# Designing an antibody Fv against a phage tail assembly chaperone

Target, phage tail assembly chaperone: MKDLLNTSAALDDLLMDEDVLTNGRWIRPDPDRDLRILTKPLGDDYTDMQARLQRKAAQGFGGDTSRLPAAQKRQINAKCLIKHALVNVENCVIGGQELDFDAFCALIQEPRGQKLLGLAFIAANMATDADADELKEAEGN

Starting Fv: VH: QVQLVQSGAEVKKPGASVKVSCKAFGYDFTNLRIHWVRQAPGQGLEWVGWISPESGNTNYAQKFQGRVTMTRDTSISTAYMELSRLRSDDTAVYYCARFGGRETNFYIWGQGTMVTVSS VL: DIQMTQSPSSVSASVGDRVTIACRASESIGKYLNWYQQRPGKAPQLLIYAASKLQSGVPSRFSGSGSGTDFTLTINSLQPEDFATYYCQQSLNTRRTFGGGTKLEIK

A model of the two together, with the target as the first chain:
């Protein structure tokens, strides 16, 4: 059977990989560090949970989510990321110990873990980048 | 269905080596570390080490450092544990296990491989 | 490595009893502690993770508590299928060490 739709004008590269949506992708969010994060792309379930938790938290501020403290917004975002995107971590070495995933997830919810939370979000955003994956596979790694 | 299937029982003499295999089914083998845990007859569980199928990196319990080598072949979704310079107190059931990533339903154990070391 | 110490090493109990098993870590592990049940001749099965959260399909008569260094597994109203060996395991770091085990035997 001929596939007449497999041309360079095809839109296949705009479709998200179903395996990545289900199982996630290993990402190295900082090329100067060995930290690797297995994460799904951020999707509707992340956004929906974030909105729900922000609305609930804003009840104490008259429904105005713009009045939520920065620390509370970070904690909501971290919870949503952990629930709907993060799957695993490797090479997260803190205090001479490589943290297991559950401990990593707890750390990124603490104020001292803010930079690691930032890297986790970078990883989740990079997981949607089908072009980076395609270049890696094409290079014959 | 997610499962880990191990190679069959082994009988070895002191001083020999043994290599146990663990084949993964039903998930992306590269996503989660494979741990090895042993249990001598009538005794408790003892963590031996892990391998990352993604990177090939390993981490061994201090007791086994220098005697254990963990490898993997991602093309057949299989992890291996080799233990050298065997002694009679290495007689145990050797399990491979997956201790989850994000979801606790990923806690899966192989059926175990009996390794008997006798003169 | 984080050393995990369980007590008692064995306990005899009757169906319907309440049983408590202790686990102590050599350093603080927060709440990153798992409990496993192992029946004779079988691989261990996860019961409890994060010190107190029940794995899917685990009966509500099992409960876990504790944080830091001291943890407890409790079985309320013991059933015949609960006679097994129980292990704690730290899950703070990737070197997932186990306690020595507690064998629960029928009286």
């Amino acid at each position: 059977m001929k596939d007449l739709l497999n041309t360079s004008a095809a839109l296949d590269d705009l479709l998200m990989d179903e395996d990545v949506l289900t199982n996630g992708r290993w990402i190295r969010p900082d090329p100067d560090r060995d930290l690797r994060i297995l994460t799904k792309p951020l999707g509707d379930d992340y956004t929906d949970m974030q909105a729900r938790l922000q609305r609930k938290a804003a009840q104490g501020f008259g429904g105005d989510t713009s009045r939520l403290p920065a620390a509370q917004k970070r904690q909501i975002n971290a919870k949503c990321l952990i629930k709907h995107a993060l799957v695993n971590v490797e090479n997260c070495v803190i205090g001479g110990q490589e943290l297991d995933f559950d401990a990593f997830c707890a750390l990124i919810q603490e104020p001292r873990g803010q930079k690691l939370l930032g890297l986790a979000f970078i990883a989740a955003n990079m997981a949607t980048d089908a072009d980076a994956d395609e270049l890696k596979e094409a290079e014959g790694n | 269905q997610v499962q880990l299937v191990q190679s069959g029982a082994e009988v070895k003499k002191p001083g020999a080596s043994v290599k146990v295999s663990c084949k993964a089914f039903g998930y992306d083998f590269t996503n989660l570390r494979i741990h090895w845990v042993r249990q001598a007859p009538g005794q408790g569980l003892e963590w031996v080490g892990w391998i990352s199928p993604e990177s090939g990196n390993t981490n061994y319990a201090q007791k086994f450092q220098g005697r254990v080598t963990m490898t993997r072949d991602t093309s057949i979704s299989t992890a291996y544990m080799e233990l050298s310079r065997l002694r009679s107190d290495d007689t145990a059931v050797y399990y491979c296990a997956r201790f989850g990533g994000r979801e606790t339903n990923f806690y899966i154990w192989g059926q175990g491989t009996m390794v008997t070391v006798s003169s | 490595d984080i050393q995990m110490t369980q007590s008692p090493s064995s306990v005899s109990a009757s169906v319907g009893d309440r049983v408590t098993i202790a686990c102590r870590a050599s350093e603080s592990i927060g709440k990153y502690l798992n409990w496993y049940q192992q029946r004779p001749g079988k691989a261990p099965q996860l019961l409890i993770y994060a010190a107190s959260k029940l794995q899917s399909g685990v009966p509500s008569r099992f409960s876990g508590s504790g944080s830091g260094t001291d943890f407890t597994l409790t079985i309320n109203s013991l059933q015949p299928e609960d006679f097994a060996t129980y292990y704690c395991q730290q899950s703070l770091n990737t070197r997932r060490t186990f306690g020595g085990g507690t064998k629960l035997e029928i009286k």

All structures and changes in binding described here are predicted, not measured.

## The third loops of both chains

The first step mutates H:Arg102 to Tyr (H: and L: mark the heavy and light chains, each numbered sequentially; unprefixed residues are the target's). This CDR-H3 arginine hydrogen-bonds to the backbone of Ile82, Lys83 and Leu86 and rests against Ile82, Lys83 and Phe101.

With tyrosine, the predicted association seems to improve. The ring lies against Ile82, Phe101, Asp102 and Cys105, a partly nonpolar patch that may suit it. This variant becomes the reference, the best design so far, on which steps are built and judged.

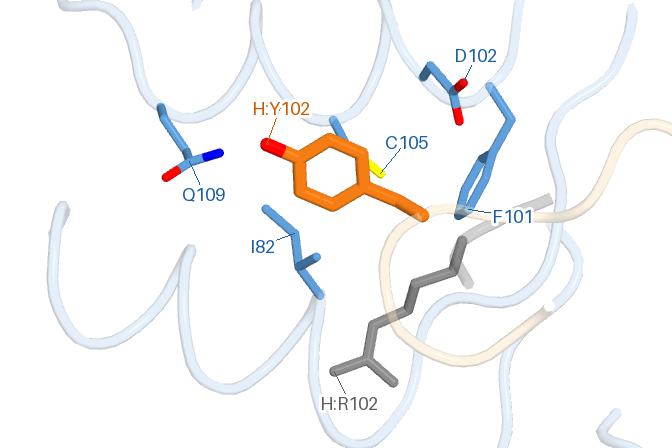
H:Arg102 to Tyr near Ile82 and Phe101, with the old binder laid onto the new pose (old side chain gray, new orange, target residues blue). Each close-up shows one of several predicted models, with close polar atoms joined by dashes; only those that persist from model to model count as bonds in the text.

Next comes L:Thr94 to Pro in CDR-L3, where threonine touches Glu98 and shares a backbone hydrogen bond with it. The variant loses much of its predicted affinity and is set aside. No reliable pose emerges, but proline lacks an amide hydrogen and may disrupt the backbone pairing.

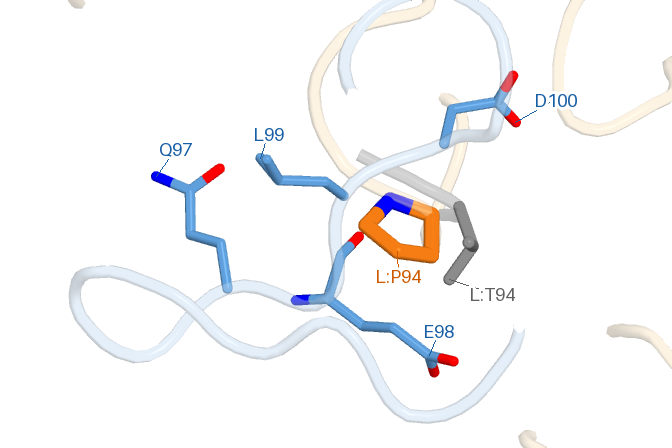
L:Thr94 to Pro beside Glu98, laid onto the earlier pose.

## Around Trp26, Phe101 and Asp100

Three mutations now come together: H:Glu54 to Tyr, H:Tyr102 back to Arg, and L:Tyr32 to Phe. In CDR-H2, H:Glu54 touches Trp26 and pairs with Arg36 but sits near the like-charged Glu90. H:Tyr102 covers the Phe101 patch, and L:Tyr32, in CDR-L1, meets Ala103 and Ala106.

With these in place, modelled binding is far stronger, and the variant becomes the reference. H:Tyr54 packs against Trp26 and Arg36, H:Arg102 against Phe101, and L:Phe32 against Asp102 and both alanines. Relief of repulsion from Glu90 may contribute, though no mutation is isolated.

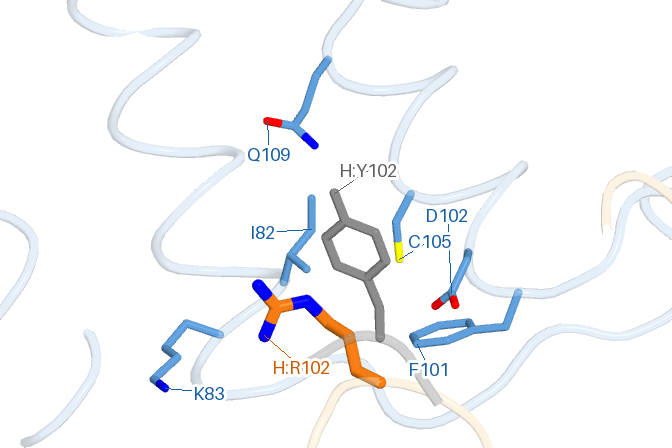
H:Tyr102 to Arg near Ile82, Lys83 and Phe101.

The following step takes H:Tyr54, on Trp26 and Arg36, to Ile and H:Arg102, on Phe101, to Phe. The predicted association seems to deteriorate sharply. Isoleucine keeps only Trp26, and phenylalanine finds no steady partner, so lost packing at either site could be responsible.

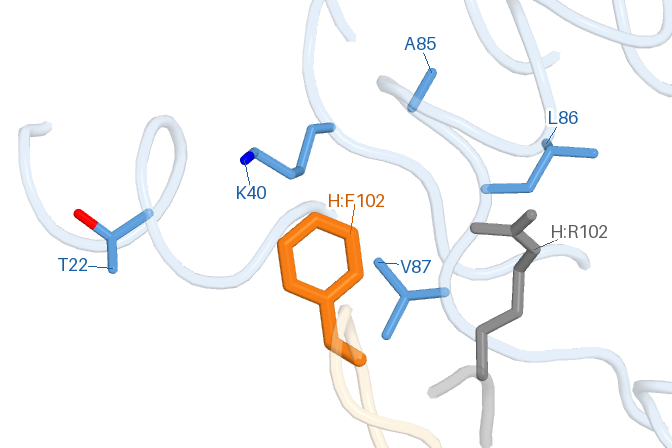
H:Arg102 to Phe, with Ala85, Leu86 and Val87 drawn and the old binder laid onto the new pose.

Another step combines H:Glu103 to Gln, L:Leu92 to Trp and L:Thr94 to Tyr. H:Glu103 has no lasting contact. L:Leu92 touches Leu99, and the two light-chain residues pair with the backbone of Asp100 and Glu98, respectively. The variant suffers a large loss of computed affinity. It cannot be placed with confidence; perhaps two bulky rings crowd the paired backbones.

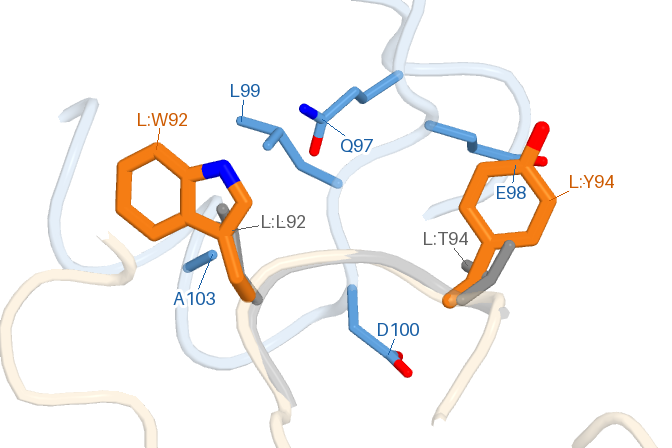
L:Leu92 to Trp and L:Thr94 to Tyr along Gln97 to Asp100, laid onto the earlier pose.

## CDR-H1 and the Asp19 helix

H:Asp28, which touches Asn23 near the like-charged Asp19, is mutated to Thr. Predicted binding is about the same as for the reference, which is retained. Threonine removes the charge and hydrogen-bonds to Asn23, suggesting that the repulsion costs little.

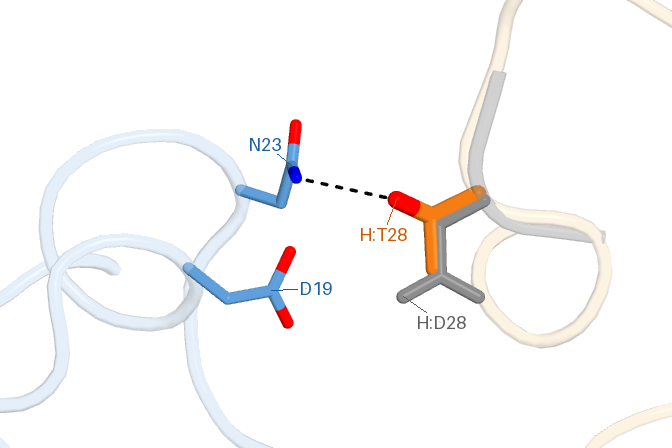
H:Asp28 to Thr beside Asp19 and Asn23.

## The acidic stretch from Glu98 to Asp102

The next mutations are H:Arg102 to Pro, L:Thr94 to Ser and L:Arg96 to Lys. H:Arg102 rests on Phe101, L:Thr94 touches Glu98 and Asp100, and L:Arg96 forms a salt bridge with Asp100. The modelled association seems to deteriorate. Proline meets Asp102 instead of Phe101, serine hydrogen-bonds to Glu98 without threonine's packing, and lysine keeps the bridge. Reduced packing is a plausible cause.

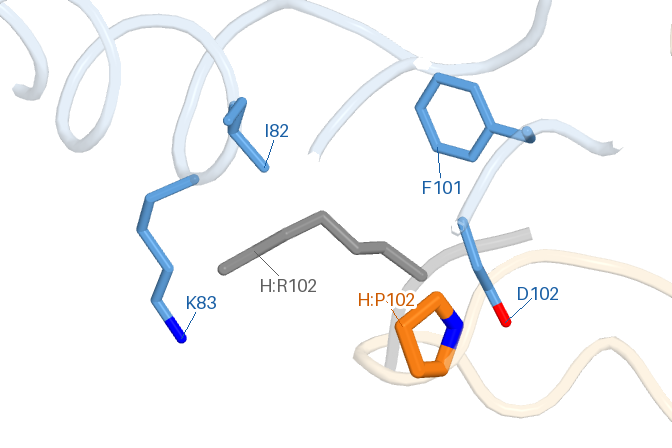
H:Arg102 to Pro near Phe101 and Asp102.

L:Ser91, which grazes Asp100, now goes to Lys, and L:Asn93, hydrogen-bonded to Gln97, goes to Gln. The variant loses predicted affinity. Lysine bridges to Asp100 and Asp102, and glutamine still bonds to Gln97, although L:Glu27 no longer does. These largely favorable contacts do not explain the loss.

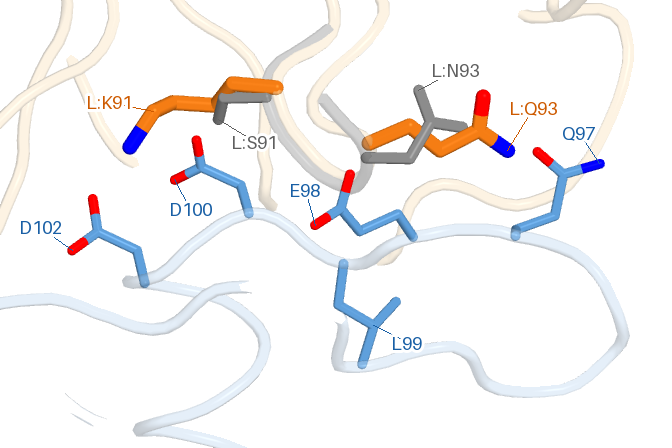
L:Ser91 to Lys and L:Asn93 to Gln near Gln97, Asp100 and Asp102.

## The target's strands and neighboring loops

One step joins H:Asn31 to Tyr, H:Tyr54 to Glu and L:Arg96 to Leu. In CDR-H1, H:Asn31 touches Leu38 and hydrogen-bonds to Asn23 and Asn88. H:Tyr54 covers Trp26 and Arg36, and L:Arg96 pairs with Asp100.

Computed binding is far weaker than for the reference. H:Tyr31 keeps its predecessor's partners and H:Glu54 bridges to Arg36, but leucine makes no stable contact. Losing the Asp100 salt bridge may be part of the cost.

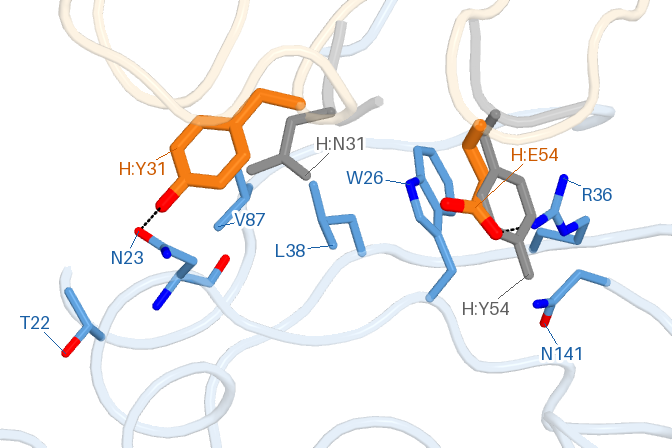
H:Asn31 to Tyr and H:Tyr54 to Glu near Asn23, Trp26 and Arg36.

Next are H:Ser52 to Gly, H:Arg102 to Gln and L:Phe32 to Trp. The serine hydrogen-bonds to Glu90, the arginine meets Phe101, and the phenylalanine lies on the Asp102 helix. The predicted association seems to worsen. Tryptophan keeps the helix contacts, glutamine bonds to the Ile82 backbone, and glycine scarcely reaches Glu90. The missing hydroxyl or the lost Phe101 contact may matter.

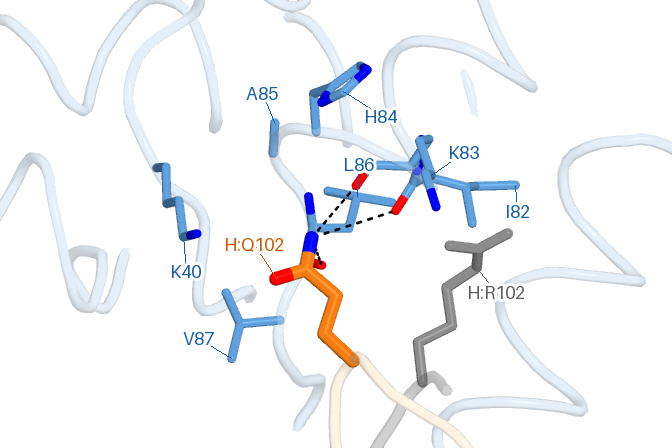
H:Arg102 to Gln near Ile82 and Lys83.

In CDR-L3, L:Ser91 to Ile accompanies L:Leu92 to Arg. The serine only brushes Asp100, whereas the leucine pairs with its backbone and touches Leu99. The variant's predicted affinity falls steeply. Both new residues make only glancing contacts, suggesting that added positive charge cannot replace a close fit here.

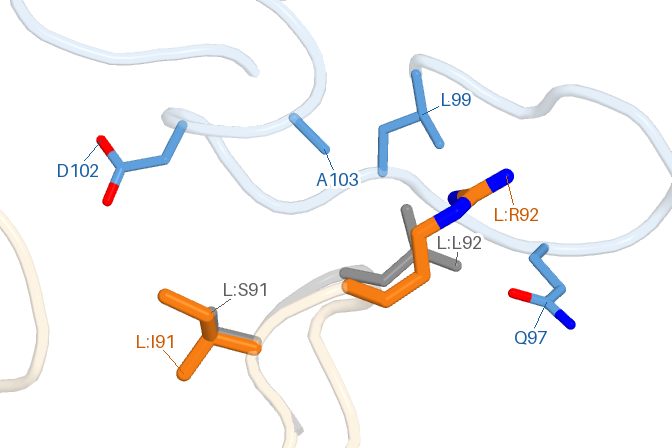
L:Ser91 to Ile and L:Leu92 to Arg near Leu99 and Asp102.

H:Asn31 to Tyr returns, now with H:Tyr54 to Asp and H:Asn105 to Leu. H:Asn31 contacts Asn23, Leu38 and Asn88, H:Tyr54 covers Trp26 and Arg36, and H:Asn105 has no steady partner. Modelled binding is weaker than for the reference. H:Tyr31 bonds to the Gly24 backbone, H:Asp54 touches Trp26 and bridges to Arg36, and H:Leu105 stays unengaged. An acid may again be a poor substitute for the ring, though both tests also carry H:Tyr31.

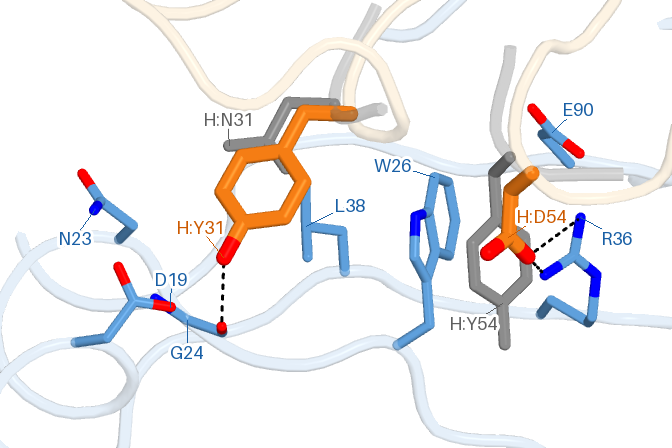
H:Asn31 to Tyr and H:Tyr54 to Asp near Gly24, Trp26 and Arg36.

In CDR-H1, H:Leu32, resting on Asn88, goes to His, and H:Arg33, paired with Glu98, goes to Phe. The computed association seems to deteriorate greatly. Histidine only skims Val87 and Asn88, while phenylalanine lies against Glu90. Trading a salt bridge for a nonpolar ring among acids probably contributes.

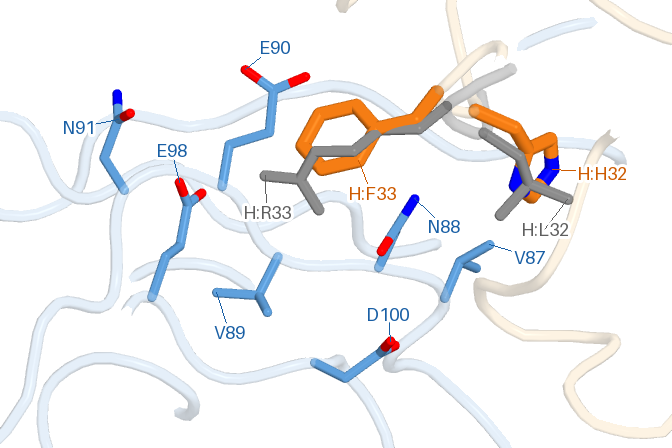
H:Leu32 to His and H:Arg33 to Phe near Asn88, Glu90 and Glu98.

## Around Asp100, Gln97 and Val87

L:Arg96, the partner of Asp100, is now mutated to Lys alone. The variant roughly keeps its predicted affinity, and the reference stands. The salt bridge persists, so either cation appears to serve. The earlier loss with this mutation therefore more likely involves H:Pro102 or L:Ser94.

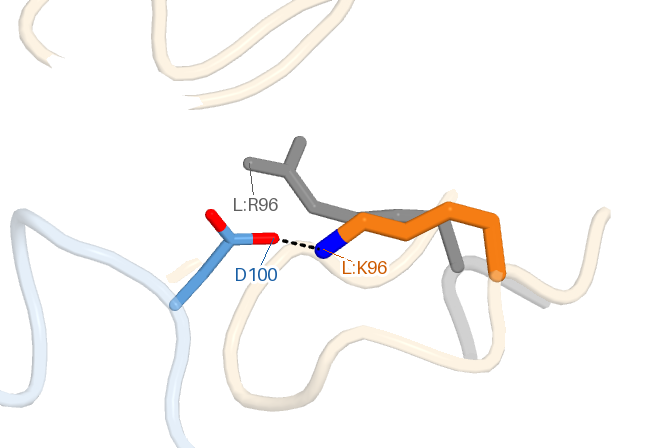
L:Arg96 to Lys beside Asp100.

H:Leu32, on Asn88, then goes to Phe, and L:Asn93, hydrogen-bonded to Gln97, goes to Leu. With both in place, predicted binding is stronger than for the reference, and both are kept. Phenylalanine settles against Val87 and leucine against Gln97, while L:Thr94 gains a hydrogen bond to Glu98. Better packing at either site may outweigh the lost bonds to Gln97.

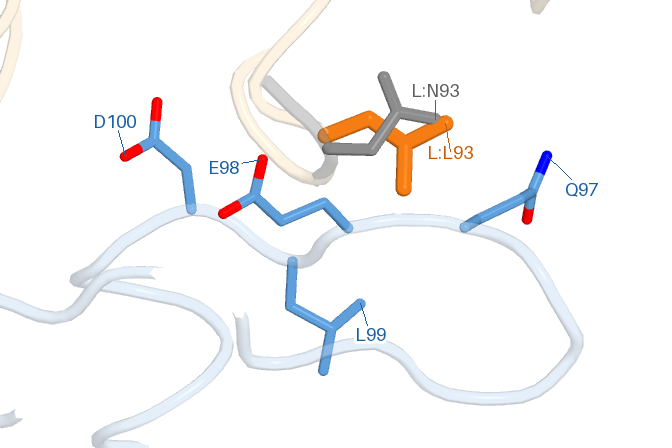
L:Asn93 to Leu beside Gln97 and Glu98.

## The whole interface

The best design overall: VH: QVQLVQSGAEVKKPGASVKVSCKAFGYDFTNFRIHWVRQAPGQGLEWVGWISPYSGNTNYAQKFQGRVTMTRDTSISTAYMELSRLRSDDTAVYYCARFGGRETNFYIWGQGTMVTVSS VL: DIQMTQSPSSVSASVGDRVTIACRASESIGKFLNWYQQRPGKAPQLLIYAASKLQSGVPSRFSGSGSGTDFTLTINSLQPEDFATYYCQQSLLTRRTFGGGTKLEIK

It carries H:Leu32 to Phe, H:Glu54 to Tyr, L:Tyr32 to Phe and L:Asn93 to Leu. Its interface is modelled with confidence, and its predicted binding is far stronger than the starting design's.

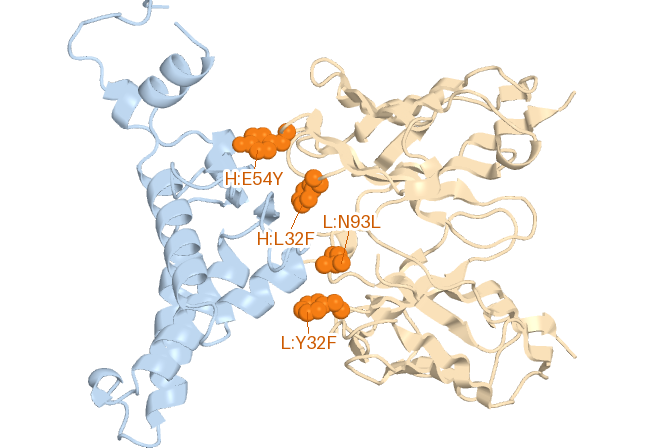
The final complex, with the target pale blue, the binder pale orange and side chains that differ from the start as orange spheres.

The predictions favor a CDR-L3 whose backbone pairs with Glu98 and Asp100 through L:Thr94 and L:Leu92. The target's acids are met by H:Arg33, the hydroxyl of H:Ser52, and Arg or Lys at L:96. Around these polar contacts, the favored combinations place rings at H:54 (on Trp26 and Arg36), H:32 (on Val87) and L:32 (on the Asp102 helix), with leucine at L:93. H:102 reaches Phe101 as Arg or Tyr, with Tyr ahead in the only isolated comparison.

The predictions most clearly disfavor proline at L:94. Combined mutations also caution against bulky replacements at L:91, L:92 and L:94, acids or isoleucine at H:54, and removing the positive charge at H:33 or L:96. Extra salt bridges do not by themselves ensure stronger predicted binding.